Mutating a minibinder against a YggL family protein

The surface this binder covers on its target, a YggL family protein from Limnobacter, is a set of strands bordered by helices and loops, mixing aromatic side chains, glycines and charged residues.

Target sequence: MYAPNKQRSRRLRKKLHIGEFQEMGFEFEAELEAPTELKVQESLVDAFLSEVVEPRSLTFGGWITGGFIASYGPGFVSEKDREAINEWLVRRPELKNIHVGSLVDAWYPPSRD

Starting binder, 84 residues: MRREELERYLERIRGMPPDEALEFYREYRDEISEVVDEVAEELGIEEAARQFKRELRRGAAENAKVLRIAFYGLGRRIEKVLSQ

Predicted complex (target, then binder):
């Protein structure tokens, strides 16, 4: 009896977003230049969403001091998306020490710990 | 107390396949919203709860990526606040 190891089907890989259906995203970190009221930080998040995230059809989770970015719809973020996010963040006088991370899996990101 | 409950929700969503996470969220969304509000109030970050809900309104009930990223971001924010 010959029982070969089962390879995951294309349909299953698509459903689980693995293999050729992997989607990439990235994290970012930022520090506040000075102690900053939460209301001001919320306004920065509002501007972040309206000025760069939403116009580029991205989705964001987190806060202005750090979070995760991926494509809103199917697909993956581009290097131009990473550059746009980085450029927007570095232009904020309220923020410092901006770091936009490398591309990682948006569905199964590595543990931060 | 409710913080441990929230941590379990965060871990559950992270560990589930996409379709299962959506079904779980749809079933427990009202309870999750209540727990998030209570934890954010305890931690003094009610703005984080508002942001989390805004992220979810972008289709978390139909889009598992939106759902997972919102939960991931909330977990990051809470972890950062607790480390201060």
């Amino acid at each position: 009896m010959y029982a070969p190891n089962k390879q995951r089907s294309r349909r299953l890989r698509k459903k689980l977003h693995i293999g050729e259906f992997q989607e990439m995203g990235f994290e970012f970190e930022a520090e506040l230049e000075a102690p900053t009221e939460l209301k001001v930080q919320e306004s920065l998040v509002d501007a972040f969403l309206s000025e760069v995230v939403e116009p580029r059809s991205l989705t964001f989770g987190g806060w202005i001091t750090g979070g995760f970015i991926a494509s809103y719809g199917p697909g993956f973020v581009s290097e131009k998306d990473r550059e746009a996010i980085n450029e927007w963040l570095v232009r904020r006088p309220e923020l410092k020490n901006i770091h936009v991370g490398s591309l990682v899996d948006a569905w199964y990101p590595p543990s931060r710990d | 107390m409710r913080r441990e409950e929230l941590e379990r929700y965060l871990e559950r969503i992270r560990g589930m396949p996409p379709d299962e996470a959506l079904e779980f969220y749809r079933e427990y969304r009202d309870e999750i919203s209540e727990v998030v509000d209570e934890v954010a109030e305890e931690l003094g970050i009610e703005e984080a709860a508002r942001q989390f809900k805004r992220e979810l309104r972008r289709g978390a009930a139909e889009n598992a990526k939106v759902l997972r990223i919102a939960f991931y971001g909330l977990g990051r924010r809470i972890e950062k606040v607790l480390s201060q």

All structures here are computed, and every change in binding is a model's prediction rather than a measurement. Each design is made from the running best, initially the starting binder, and its mutations carry forward only if it improves on that binder.

Q: Is the R76Q design better, worse or tied?

A: Worse, by prediction. Arg76, on binder helix 4, forms salt bridges with the target's Glu27 and Glu29 and hydrogen-bonds to its Phe28 backbone. The shorter, neutral glutamine only rests against target Arg112, suggesting that this acidic strand prefers a long, positive partner.

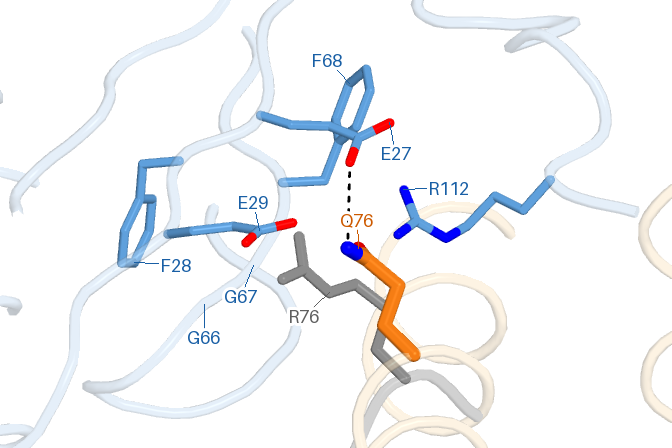
R76Q, with the old side chain gray, the new one orange, and target residues including Glu27, Glu29 and Arg112 blue. These views use one predicted model apiece and draw its polar contacts as dashes; some don't hold up in repeat predictions, and the text doesn't count them.

Q: If I69V goes into the binder, is the complex more or less stable?

A: About equally stable in the model, so Ile69 stays. This helix 4 residue lies against the target's Phe60 and Phe68. Valine keeps both and adds target Thr59, so a smaller hydrophobic side chain seems sufficient.

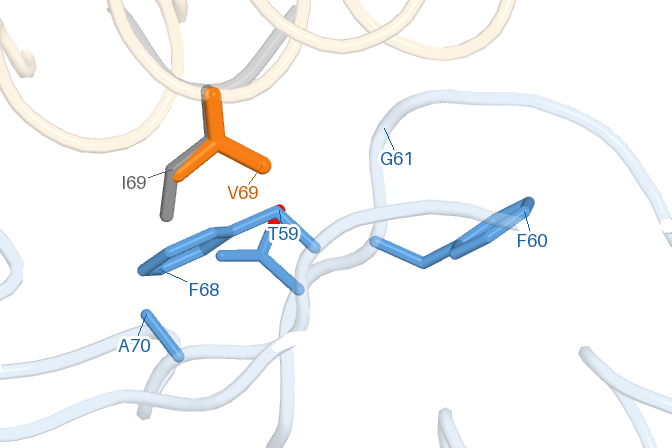
I69V beside target Thr59, Phe60 and Phe68.

Q: Is the binder improved by E55L, R76K and R77I?

A: It appears not; predicted binding is far worse. On helix 3, leucine loses Glu55's hydrogen bond to the target's Gly62 backbone and hardly reaches the surface. Lys76 retains both salt bridges, and Ile77 still meets target Trp63. The loss at position 55 may contribute, but no mutation is isolated.

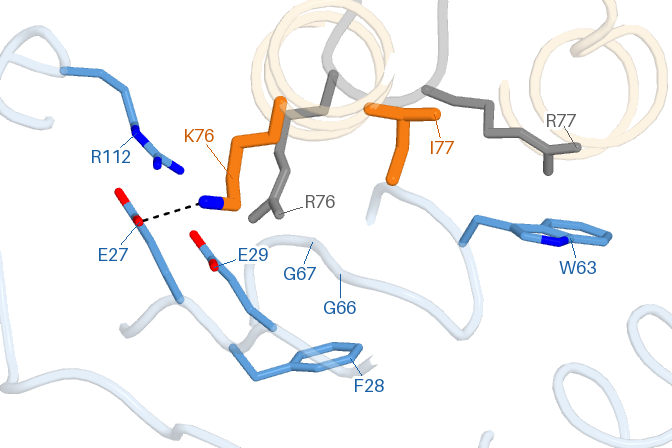
R76K and R77I near target Glu27, Glu29 and Trp63.

Q: Is complex formation favoured or disfavoured by Q51F, R54K and R76L?

A: Strongly disfavoured, the model predicts, and it cannot place the binder reliably. In the running best, Gln51 touches target Trp63 and Arg54 pairs with target Asp46, both from helix 3. Leucine cannot replace Arg76's salt bridges, which is one plausible cause.

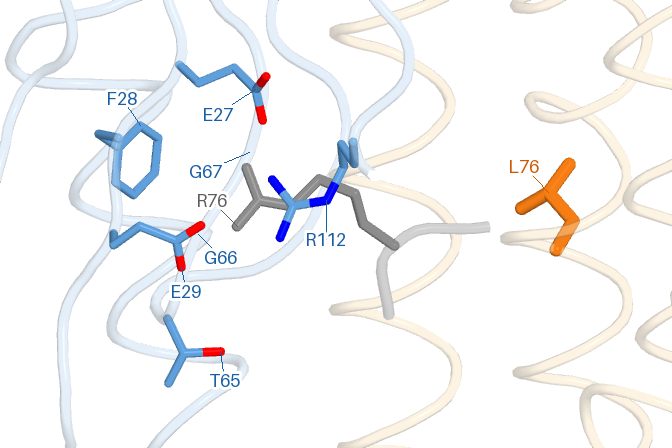
R76L laid onto the earlier design's pose, near target Glu27 and Glu29.

Q: Which tag fits A64E: better, worse or tie?

A: Worse, as computed. Alanine and glutamate both contact target Trp107 from helix 4, while binder Ile69 loses touch with target Phe60. The contacts explain little, though a charge beside the tryptophan ring may be costly.

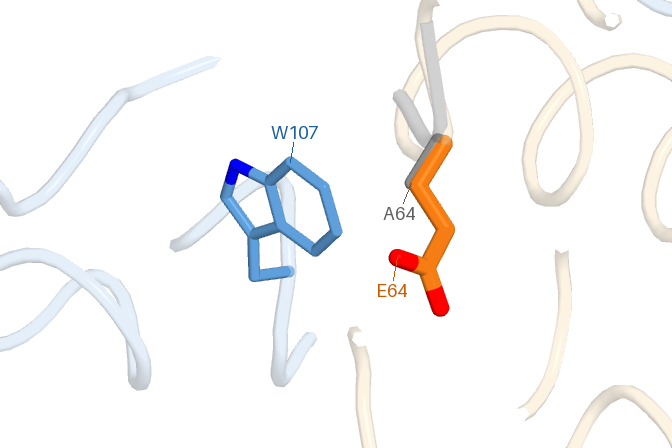
A64E beside target Trp107.

Q: Would R54P, R58V and V66F make the complex more or less stable?

A: Much less stable by prediction, with no dependable bound structure. The mutations replace Arg54, the partner of target Asp46, along with Arg58 and Val66, which both contact the target's Tyr72. Proline may also distort helix 3, but its effect cannot be separated.

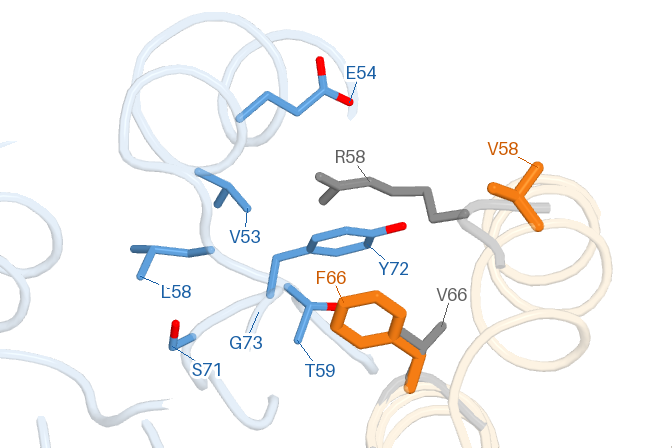
R58V and V66F laid onto the earlier design's pose, near target Thr59 and Tyr72.

Q: Does G73R improve the binder?

A: Apparently not; modelled binding worsens greatly and the binder's placement becomes uncertain. Gly73 of binder helix 4 just grazes the target's Gly61 and Gly62. Glycines let backbones approach closely, so there is probably too little room for arginine.

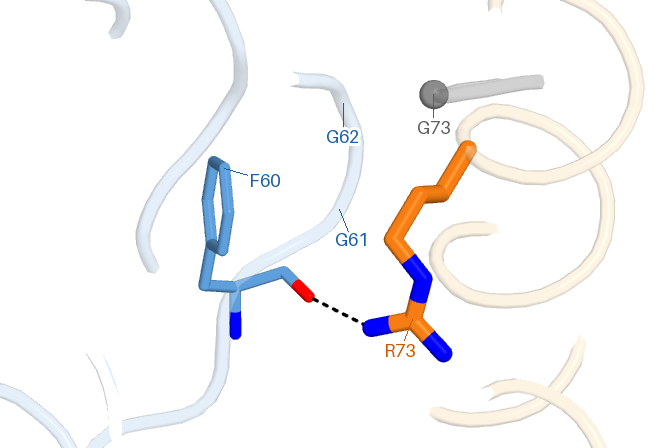
G73R with target Phe60, Gly61 and Gly62.

Q: Do R50M, G59A and R76Q favour or disfavour the complex?

A: They are predicted to disfavour it heavily. On helix 3, Met50 gives up the salt bridge to target Glu42, and Ala59 only brushes target Tyr72. Gln76 again loses the target's Glu27 and Glu29. Removing charge pairs at separate sites probably compounds the damage.

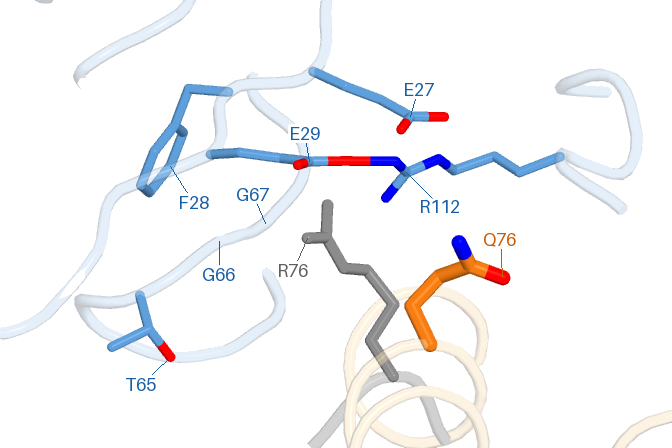
R76Q near target Glu27, Glu29 and Arg112.

Q: Does K80Q come out better, worse or tied?

A: Tied in the prediction, so Lys80 remains. On helix 4, the lysine hydrogen-bonds to the backbone of target Thr65, and glutamine also bonds to that residue. A neutral polar group seems adequate here.

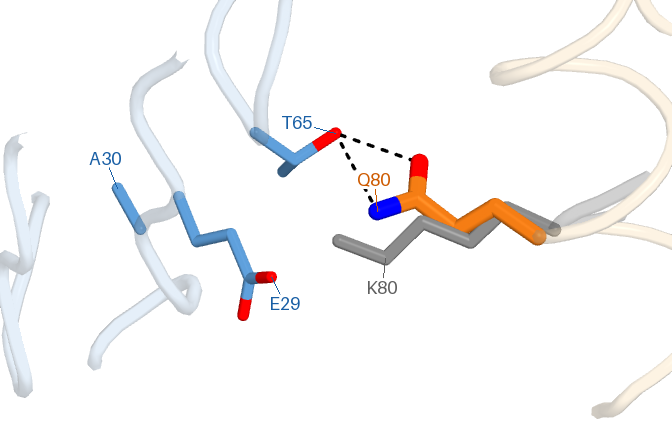
K80Q beside target Glu29, Ala30 and Thr65.

Q: With R68K in the binder, is the complex more or less stable?

A: More stable, the model predicts, and this becomes the running best. Both side chains lie against target Trp107 from helix 4 and hydrogen-bond to its backbone, so local contacts do not explain the gain. Elsewhere, binder Arg14 picks up target Pro109 and binder Pro17 meets target Leu16, while some packing on the target's Glu42, Leu49 and Phe60 lapses. The binder may be settling a little differently.

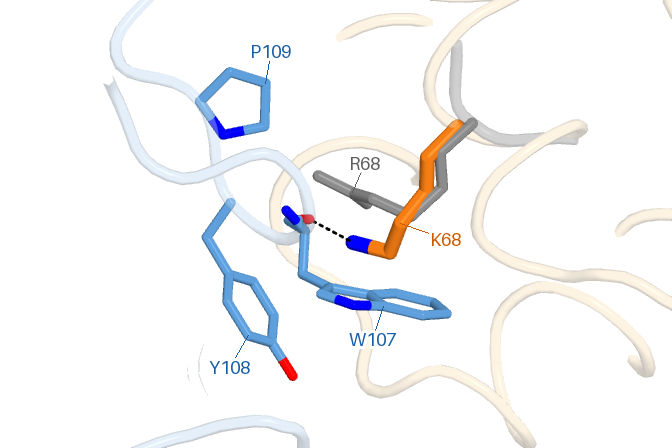
R68K beside target Trp107, Tyr108 and Pro109.

Q: Is the binder improved by R50I, E55M and E79R?

A: It appears not; computed binding worsens. Ile50 loses the salt bridge to target Glu42, and Met55 touches target Phe60 but lacks the hydrogen bond to target Gly62. On helix 4, Arg79 replaces a salt bridge to target Arg112 with a like charge. Any of these could contribute.

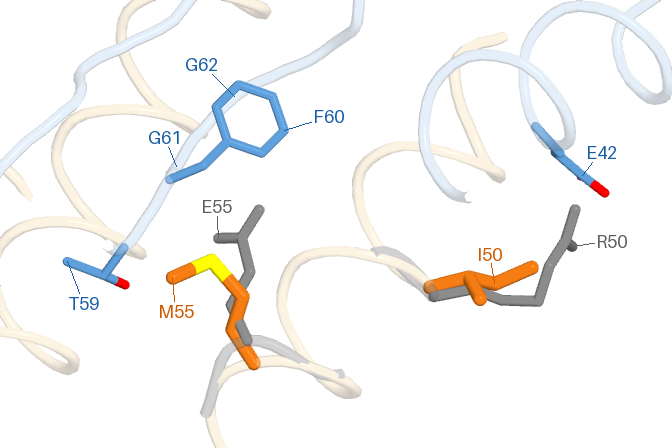
E55M and R50I near target Glu42, Phe60 and Gly62.

Q: Is complex formation favoured or disfavoured by E55Q, Y72Q and G73E?

A: Sharply disfavoured in the model. The binder's Tyr72, on helix 4, hydrogen-bonds to target Glu27 and sits against target Phe68 and Pro109; glutamine keeps only faint contact. Gln55 shifts its hydrogen bond to the target's Phe60 backbone, and Glu73 presses a charge against the target's glycines. Losing the ring and crowding the glycines are both plausible costs.

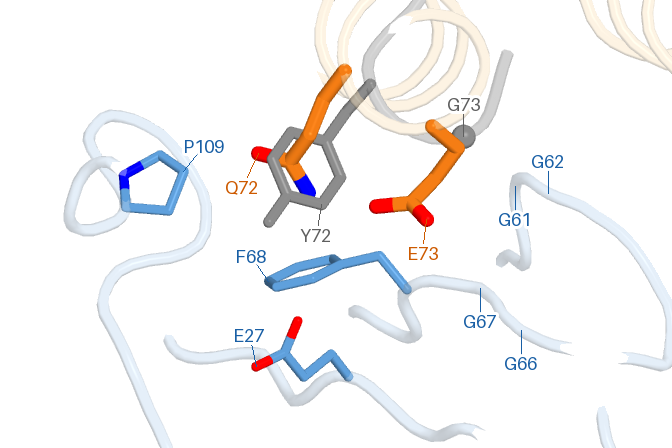
Y72Q and G73E near target Glu27, Gly61, Gly62 and Phe68.

Q: Which tag fits E47G, G59Y and R77Q together: better, worse or tie?

A: Better, by prediction, and all three join R68K in the running best. Gln77 keeps the arginine's contact with target Trp63 and adds hydrogen bonds to the target's Thr65 and Gly66 backbone. Tyr59 reaches target Tyr72, where glycine had no steady contact. Gly47, on helix 3, largely lets go of target Leu38 and Trp63, while binder Ala48 now meets that tryptophan. The gains seem to outweigh losing binder Glu55's hydrogen bond, but no single mutation can take the credit.

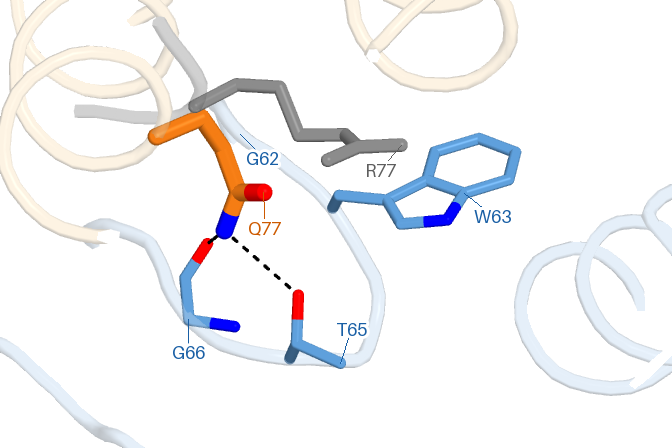
R77Q beside target Gly62, Trp63, Thr65 and Gly66.

Q: If A48P, E62T and A70L go in, is the complex more or less stable?

A: Its expected stability is about the same, so none is kept. Pro48 touches target Trp63 as alanine does, and binder loop position 62 has no steady contact either way. On helix 4, Leu70 merely skims target Phe60 and Gly61, apparently adding little.

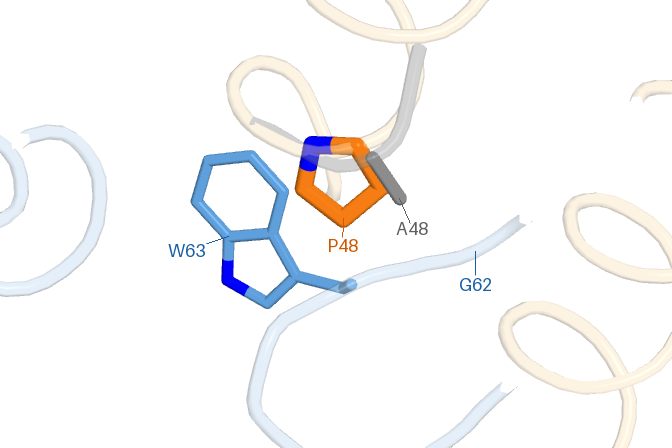
A48P beside target Gly62 and Trp63.

Q: Does Q51F alone improve the binder?

A: It appears not; predicted binding hardly changes, and Gln51 stays. Phenylalanine retains the target's Phe60 and Trp63 and adds its Val45, Leu49 and Gly62. The ring suits this hydrophobic patch, and the contacts do not explain why it brings no gain.

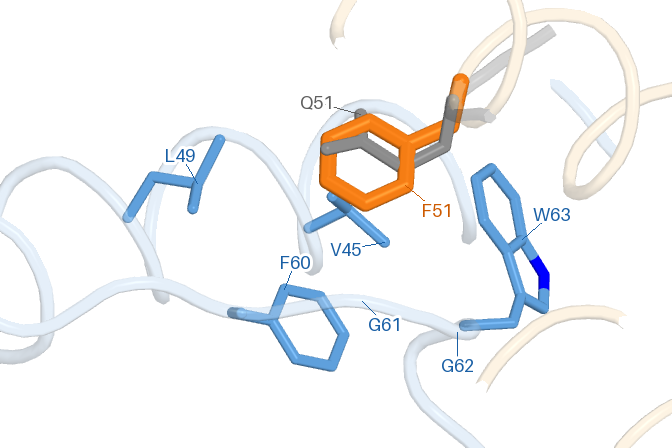
Q51F among target Val45, Leu49, Phe60 and Trp63.

Q: Do R14K, R54P and K65L favour or disfavour the complex?

A: They strongly disfavour it in the prediction, leaving no trustworthy pose. On helix 4, Lys65 pairs with target Glu23 and hydrogen-bonds to the target's Ser71 and Gly73 backbones, which leucine's side chain cannot do. Proline again removes the partner of target Asp46, and R14K on helix 1 may disturb contact with target Pro109. Their separate effects are unknown.

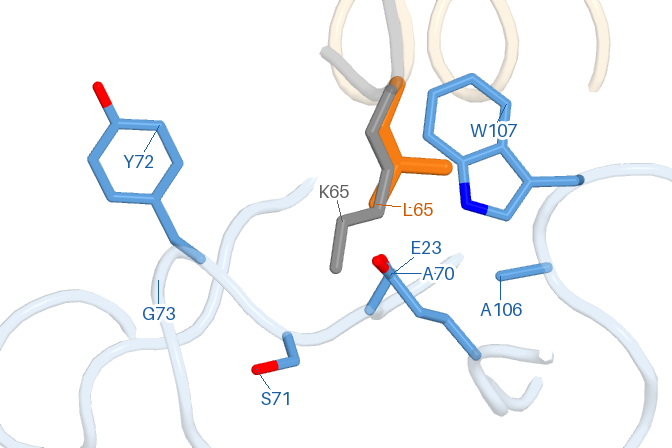
K65L with target Glu23, Ser71, Gly73 and Trp107.

The best design overall carries E47G, G59Y, R68K and R77Q. It is predicted to bind better than the start, with a confidently modelled interface.

Final sequence: MRREELERYLERIRGMPPDEALEFYREYRDEISEVVDEVAEELGIEGAARQFKRELRRYAAENAKVLKIAFYGLGRQIEKVLSQ

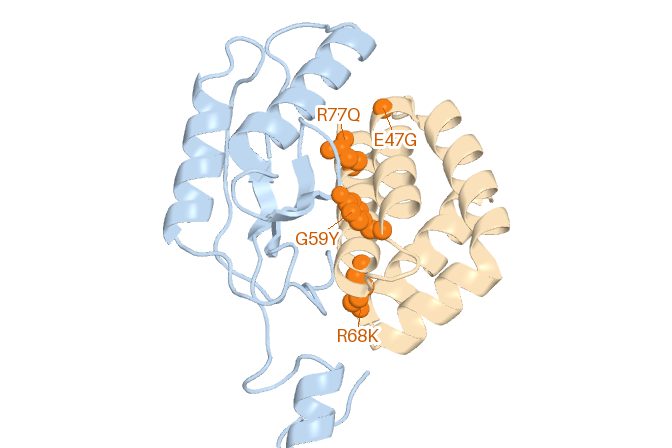
The final complex, with the target pale blue, the binder pale orange and side chains that differ from the start as orange spheres.

The predictions favour a binder whose helices 3 and 4 offer positive side chains to the target's acids. The clearest case is Arg76 against target Glu27 and Glu29. Binder Arg50, Arg54 and Lys65 pair with target Glu42, Asp46 and Glu23, and binder Glu79 with target Arg112, though these are tested only in combinations.

Along the binder, the predictions also favour lysine at 68, alanine at 64, a hydrophobic residue at 69 and glycine at 73. Grouped mutations support tyrosines at 59 and 72 and a hydrogen-bonding glutamine at 77, while 51 and 80 tolerate some change. They argue against removing salt bridges, putting an acid at 64, adding bulk at 73 and, less certainly, placing proline at 54.